The target is a Streptomyces protein containing a polyketide synthase thioesterase domain: MTAWIHQWTPHLPAGRAAARVLCLPYVGGGADSYRPWADAMPPGVDLLAVELPGHGRRLPEPPAAGLAEIIEALTPLAARPGPPLVLFGHSMGALLAYALCRALNACAAPPAALVLSAMSPAHLVDRTAQRALAENPGALLEHVRELGASPPEVLRAPALRELVLRTMRADLGLLASFPDAATDPLPARTAVLALSGHSDRLYPPHTVAAWEPFAERWEGMRVVPGGHFFPFQDDTVPRLVAALADRRIQSPARPTRP

The starting binder is a nanobody: EVQLVESGGGVVQPGRSLRLSCAASGFLELLYIDHWVRQAPGKGLEWIGNILFDGTTKYNPSLKSLVTISRDDSTNTLYLQMNSLRAEDTAIYYCARSFLGLPIGLVRRWDFDSWGKGTLVTVSS

A model of the two together, with the target as the first chain:
Amino acid sequence: MTAWIHQWTPHLPAGRAAARVLCLPYVGGGADSYRPWADAMPPGVDLLAVELPGHGRRLPEPPAAGLAEIIEALTPLAARPGPPLVLFGHSMGALLAYALCRALNACAAPPAALVLSAMSPAHLVDRTAQRALAENPGALLEHVRELGASPPEVLRAPALRELVLRTMRADLGLLASFPDAATDPLPARTAVLALSGHSDRLYPPHTVAAWEPFAERWEGMRVVPGGHFFPFQDDTVPRLVAALADRRIQSPARPTRP
Amino acid sequence: EVQLVESGGGVVQPGRSLRLSCAASGFLELLYIDHWVRQAPGKGLEWIGNILFDGTTKYNPSLKSLVTISRDDSTNTLYLQMNSLRAEDTAIYYCARSFLGLPIGLVRRWDFDSWGKGTLVTVSS
Repeated sequence: MTAWIHQWTPHLPAGRAAARVLCLPYVGGGADSYRPWADAMPPGVDLLAVELPGHGRRLPEPPAAGLAEIIEALTPLAARPGPPLVLFGHSMGALLAYALCRALNACAAPPAALVLSAMSPAHLVDRTAQRALAENPGALLEHVRELGASPPEVLRAPALRELVLRTMRADLGLLASFPDAATDPLPARTAVLALSGHSDRLYPPHTVAAWEPFAERWEGMRVVPGGHFFPFQDDTVPRLVAALADRRIQSPARPTRP
Repeated sequence: EVQLVESGGGVVQPGRSLRLSCAASGFLELLYIDHWVRQAPGKGLEWIGNILFDGTTKYNPSLKSLVTISRDDSTNTLYLQMNSLRAEDTAIYYCARSFLGLPIGLVRRWDFDSWGKGTLVTVSS
């Protein structure tokens, strides 16, 4: 693959995948957040995850300049002919997945499904709050500490702390800059499902349900146990996504000819 | 692409010291945590400790008085110093490398990207 996409199912032989899942990251997240999901993927499902510049294995690279750079890089990679594509995005990754899904529809490569996790449509994001957090270094560092995901050793190391804060600032700025969802809904060729955490204080279920008018083929919202980061707590969400991908595998029940 | 090669194992008498080495190739050290892990005969894996890019170390509390982890950045060599060896320290010793996952890696498993083939240490009279 390229620097942008990491495959977590490397034993799947070329041309043997029956479906693909492409995962997009939350603020500050990377491809490695999805590594444990590989254990839930059935045979024939290829698990792929986006690695943004400035994140994870690309931490030394400057963050992307904005949404356009990201979508321009991902669209040709995701549009390659191949088995059915399921897009999954969590939090900010849901807005990235939506934007990518629109670009893929516009170039006649629609995903089979789009899963929008723990995020509202962009017009419901508190953009002022996101910009304010991005522009206040002390508050931003405290926010990163409260997430509890970066090891304390990293935040005590000045060089790594500055890379972390640079990326977090860029991602919050990106989150504040997504255009409103398009007035024409996603076409029915793409099934749209939303996921919400029961205890999510950032994007409660009613804000996630607001996606319904933006999809012709809305398959509903599932509320699952947990807070904002529910997809990464156990195998509940990866099993749901695996089942969705498995249903998109083409049927072998086509009539046999005599 | 990253290869980890352990060396320095062998037969040692109880009470002696031994230093194991792990040669690494290829990767940016900034993005990784280096570990020592051992497996005694008939037992599961036991984590010994790790070292971060800045030299900060953490140890298994049951072993911390017996071991020291260090790294020579100029040679990309990881070391495990073991002191006052006992028969129960007989094991295959592995070095391993895990990915740091910055800025926000919410799912923390000590999933090793790279894993050496191990070096046997036998503590025997």

The site combines hydrophobic target residues, including Y26, V154, L160, V164, M168 and F229, with charged D32, R35 and R57. The nanobody meets it mostly through CDR3. Numbering runs sequentially along each chain, without an antibody scheme. All structures and binding effects here are computed, not measured.

## Mutant 1

Problem: Does swapping the binder's L to F at position 100, I to N at 104 and L to G at 106 leave affinity intact?

Solution: No, predicted affinity drops sharply. In the starting design, L100 touches target P151 and V154, while I104 and L106 both rest on target Y26. Losing two hydrophobic side chains may be the cost, but the mutant cannot be placed reliably.

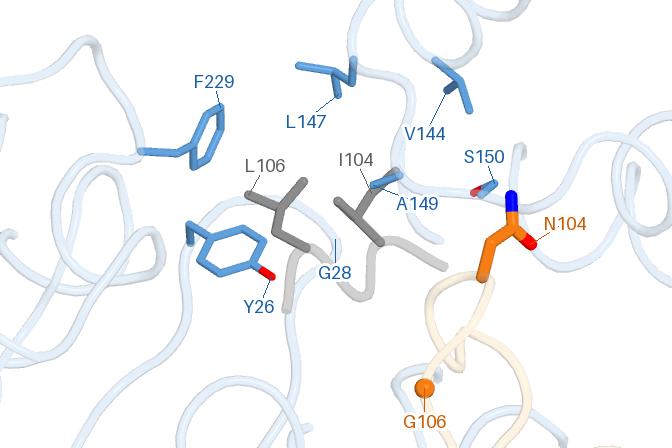
Swaps I104N and L106G on the earlier pose near target Y26 and F229, with old side chains gray, new ones orange and target residues blue. In every panel, a dashed line is a polar contact in that particular model; a bond that most other predictions lack is treated as absent in the text.

## Mutant 2

Problem: Would you keep a mutant with P to L at position 103, R to I at 108 and D to I at 111?

Solution: Drop it; predicted binding suffers badly. Binder P103 nestles against target V164, T167 and M168, and binder D111 lies against target R35; position 108 has no regular partner. Losing proline may loosen the loop, though the new contacts are uncertain.

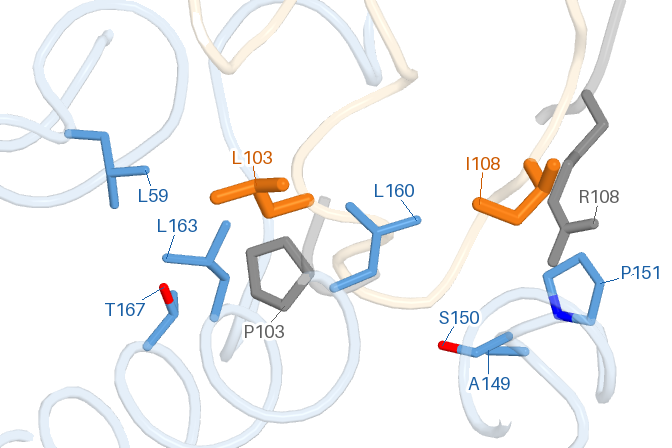
Swaps P103L and R108I, with target S150, L163 and T167.

## Mutant 3

Problem: Do L to I at position 102 and L to G at 106 make the association less stable?

Solution: Yes, the modelled association becomes far less stable, with no dependable structure. Binder L102 fits among target L59, V154, L160 and V164. Isoleucine branches nearer the backbone and may fit poorly, while glycine removes the side chain covering target F229.

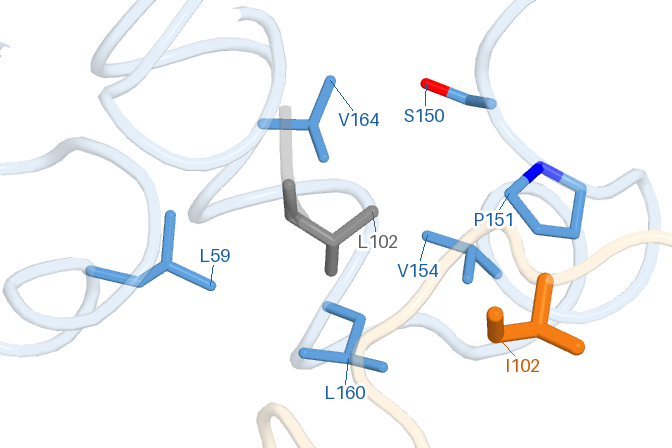
Swap L102I on the earlier pose, among target L59, V154, L160 and V164.

## Mutant 4

Problem: Is affinity intact after L to Y at position 100 and R to T at 108?

Solution: No, computed affinity falls steeply. Tyrosine's hydroxyl may suit nonpolar target P151 and V154 poorly, or binder R108 may matter indirectly. Without a trustworthy pose, the cause stays open.

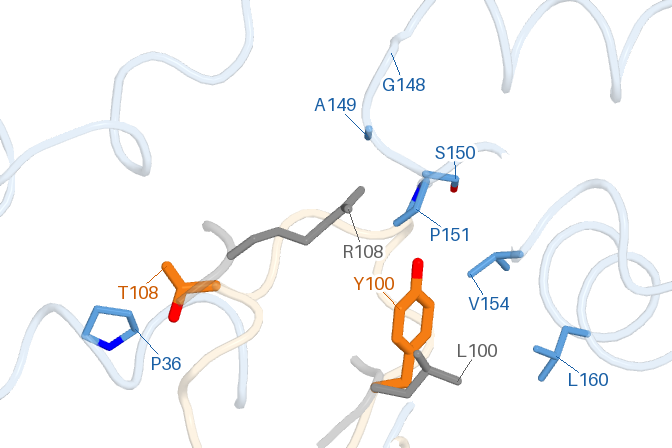
Swaps L100Y and R108T, with target P36, P151 and V154.

## Mutant 5

Problem: Would you keep or drop L to E at position 31, Y to W at 32 and L to I at 106?

Solution: Drop them; expected binding is much weaker. Binder L31 leans on target L59, and binder Y32 only grazes target R57. Putting a charge against leucine is a plausible penalty, but the mutant's placement is unresolved.

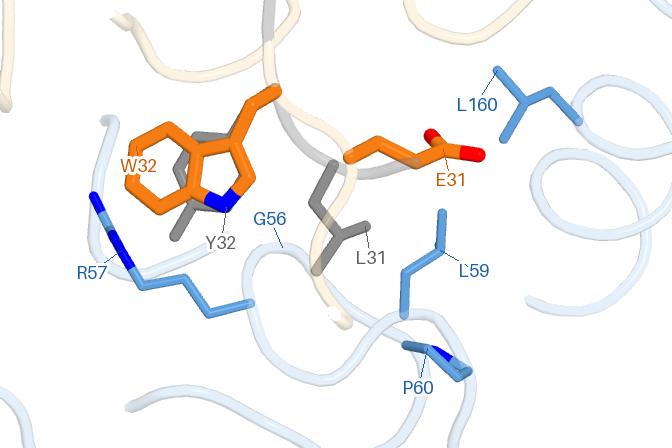
Swaps L31E and Y32W on the earlier pose, near target R57 and L59.

## Mutant 6

Problem: Do F to E at position 99 and R to K at 108 destabilize the association?

Solution: Yes, predicted stability falls greatly, and no clear pose emerges. Binder F99 lies across target D32, G56 and R57. Glutamate could pair with that arginine, but gives up the ring's broad surface and may repel the aspartate.

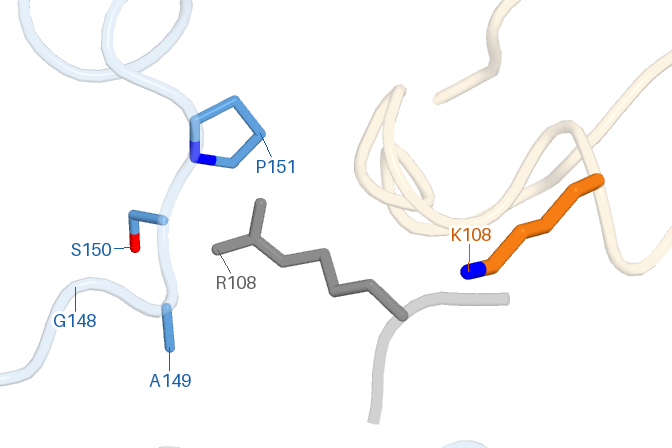
Swap R108K on the earlier pose, with target G148 through P151.

## Mutant 7

Problem: Do P to F at position 103 and I to N at 104 leave affinity unchanged?

Solution: No, predicted affinity actually increases, making this the current lead. Binder F103 retains proline's packing partners, target G28, V164, T167 and M168, while its backbone hydrogen bond moves from target S150 to Y26. Binder N104 loses isoleucine's packing and hydrogen bonds and merely brushes the surface.

The pose shifts: the backbone of binder L102 bonds to target S150 instead of G56, and binder G105 bonds to target A149. The larger ring may fill the hydrophobic patch better, though neither swap is tested alone.

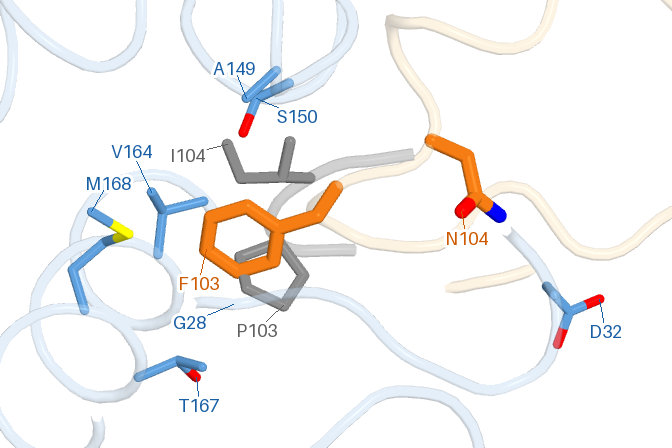
Swaps P103F and I104N, with target G28, A149, V164 and M168.

## Mutant 8

Problem: Would you keep G to E at position 101 together with L to I at 102?

Solution: Drop them; modelled binding falls far below the current lead's. Binder G101 skims target P151 and V154, an unpromising place for charge, and binder L102 sits among target L59, L160, L163 and V164. No reliable pose results. Both mutants carrying I102 fare poorly, which suggests that leucine's shape matters.

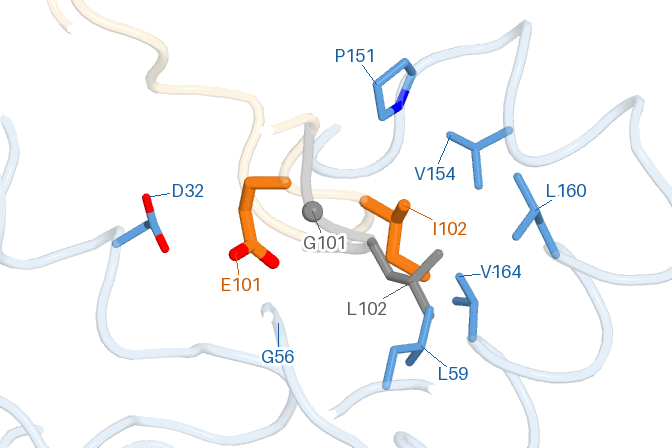
Swaps G101E and L102I, near target L59, P151, V154 and L160.

## Mutant 9

Problem: Is the association less stable with F to R at position 53, F to E at 99 and F to N at 103?

Solution: Yes, it is predicted to be much less stable. Three contacting rings disappear, including binder F53 in CDR2, which rests on target E153, A157 and L160. Polar replacements probably bury less favorably, although their positions are uncertain.

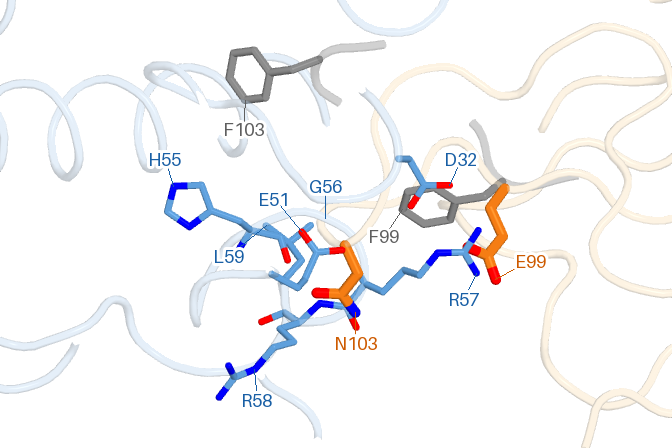
Swaps F99E and F103N on the earlier pose, with target D32, G56 and R57.

## Mutant 10

Problem: Does affinity survive F to Q at position 99 and L to M at 106?

Solution: No, computed affinity drops. Binder Q99 hardly reaches target D32 and R57, which the ring covers in the current lead. Binder M106 keeps target G148 and F229 but loses A149. Contacts with target P36, E153 and L160 also thin out elsewhere, so reduced packing is a likely cause.

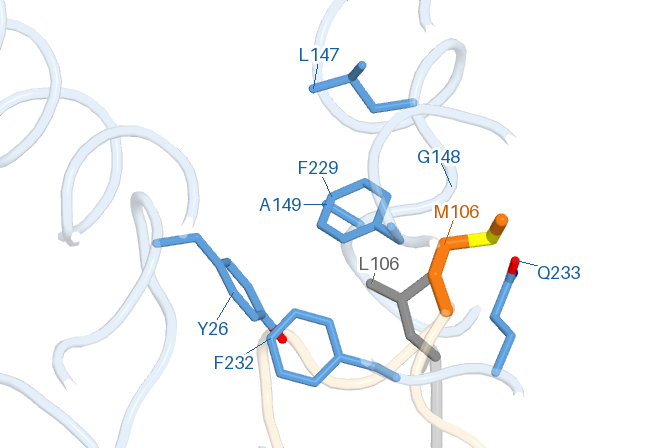
Swap L106M, near target G148, A149 and F229.

## Mutant 11

Problem: Would you keep a mutant with L to F at position 30, L to T at 31 and T to D at 56?

Solution: Drop it; predicted binding suffers. Binder position 30 touches target L160 either way, and position 56 makes no lasting contact before or after. The smaller, polar T31 nearly loses target L59, the most visible candidate for the decline.

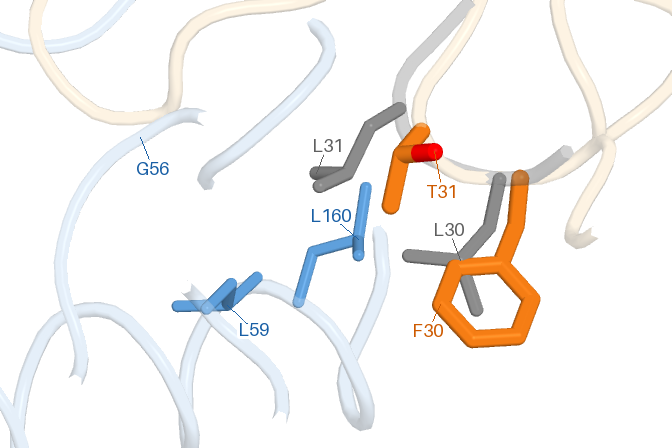
Swaps L30F and L31T, near target L59 and L160.

## Mutant 12

Problem: Do L to F at position 100, G to I at 105 and L to G at 106 make the association less stable?

Solution: No, the modelled association becomes far more stable, and this mutant becomes the current lead. Binder F100 keeps target P151 and V154. Where glycine offers only a backbone bond, binder I105 contacts target Y26, G148, A149, F229 and F232, and its backbone bonds to target Y26 and S33. Binder G106 makes only glancing contact.

Position 105 apparently takes over the hydrophobic job of 106. All three swaps of mutant 1 are now present, so their effect evidently depends on having F103, I105 or both.

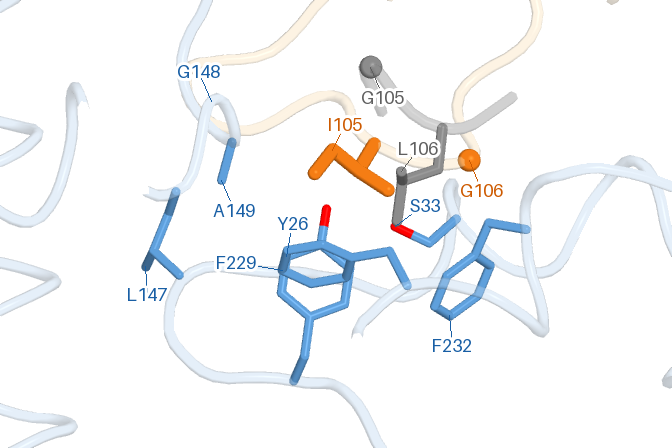
Swaps G105I and L106G, with the old binder laid onto the new pose, near target Y26, F229 and F232.

## Mutant 13

Problem: Do L to W at position 102, G to I at 106 and R to N at 108 leave affinity intact?

Solution: No, expected affinity plunges. Tryptophan may overfill leucine's niche, and isoleucine may strain the loop. Binder R108 now forms a salt bridge with target D39, which asparagine cannot replace. With no credible pose, these explanations remain inseparable.

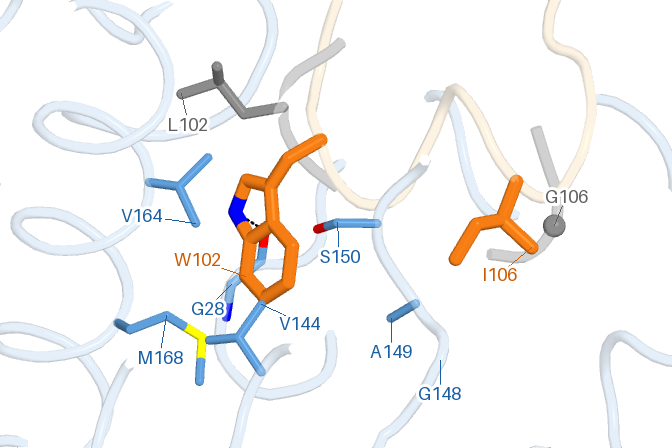
Swaps L102W and G106I, with target G28, A149, V164 and M168.

## Mutant 14

Problem: Would you keep or drop L to I at position 31, I to V at 105 and F to G at 112?

Solution: Drop them; predicted binding suffers severely. Binder position 31, now against target L160, holds that contact. Binder V105 keeps most packing partners but loses target G148 and trades backbone bonds to target Y26 and S33 for one to Q233. Binder G112 loses the backbone bond to target R35. Smaller side chains may seat CDR3 less securely.

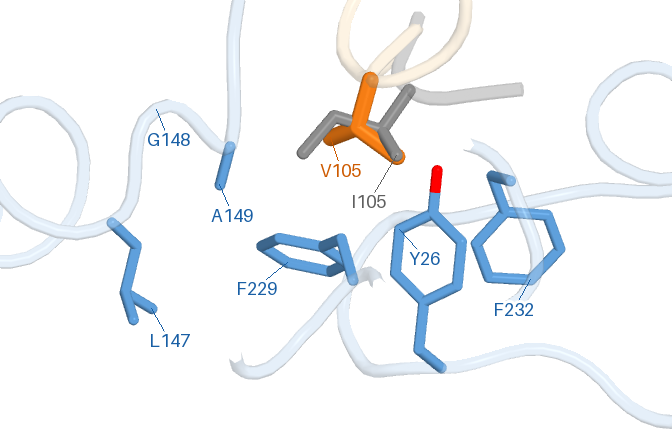
Swap I105V, near target Y26, G148, F229 and F232.

## What the target wants

The best design is mutant 12, predicted to bind far better than the start: EVQLVESGGGVVQPGRSLRLSCAASGFLELLYIDHWVRQAPGKGLEWIGNILFDGTTKYNPSLKSLVTISRDDSTNTLYLQMNSLRAEDTAIYYCARSFFGLFNIGVRRWDFDSWGKGTLVTVSS

It carries F100, F103, N104, I105 and G106, and its modelled interface is moderately confident.

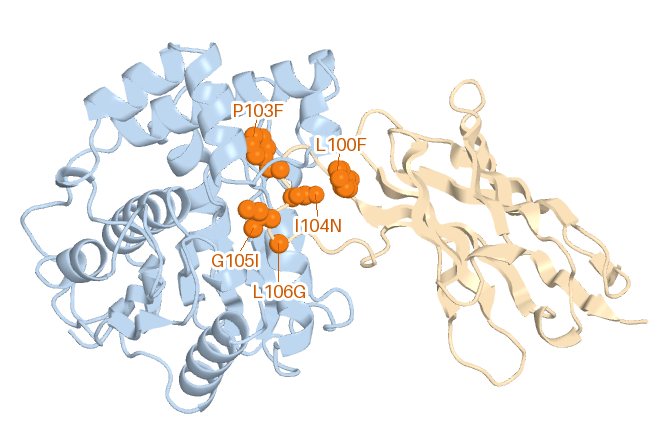
The whole final complex, with the target pale blue, the binder pale orange and side chains changed from the start as orange spheres.

The predictions favor a largely hydrophobic CDR3: phenylalanine at 99 across target D32 and R57, a nonpolar residue at 100 on target P151 and V154, leucine at 102 beside target L160, phenylalanine at 103 against target V164 and M168, and isoleucine at 105 among target Y26, F229 and F232. In that setting, binder positions 104 and 106 can be polar or small. Binder L31 and F53 add packing on target L160, while binder R108 pairs with target D39, and binder D113 with target R35 and R57.

They disfavor mutants with polar replacements at binder positions 31, 53, 99 or 103, a reshaped 102, or glycine at 106 without a hydrophobic neighbor at 105. Because swaps always come in groups, each single-position preference is an inference.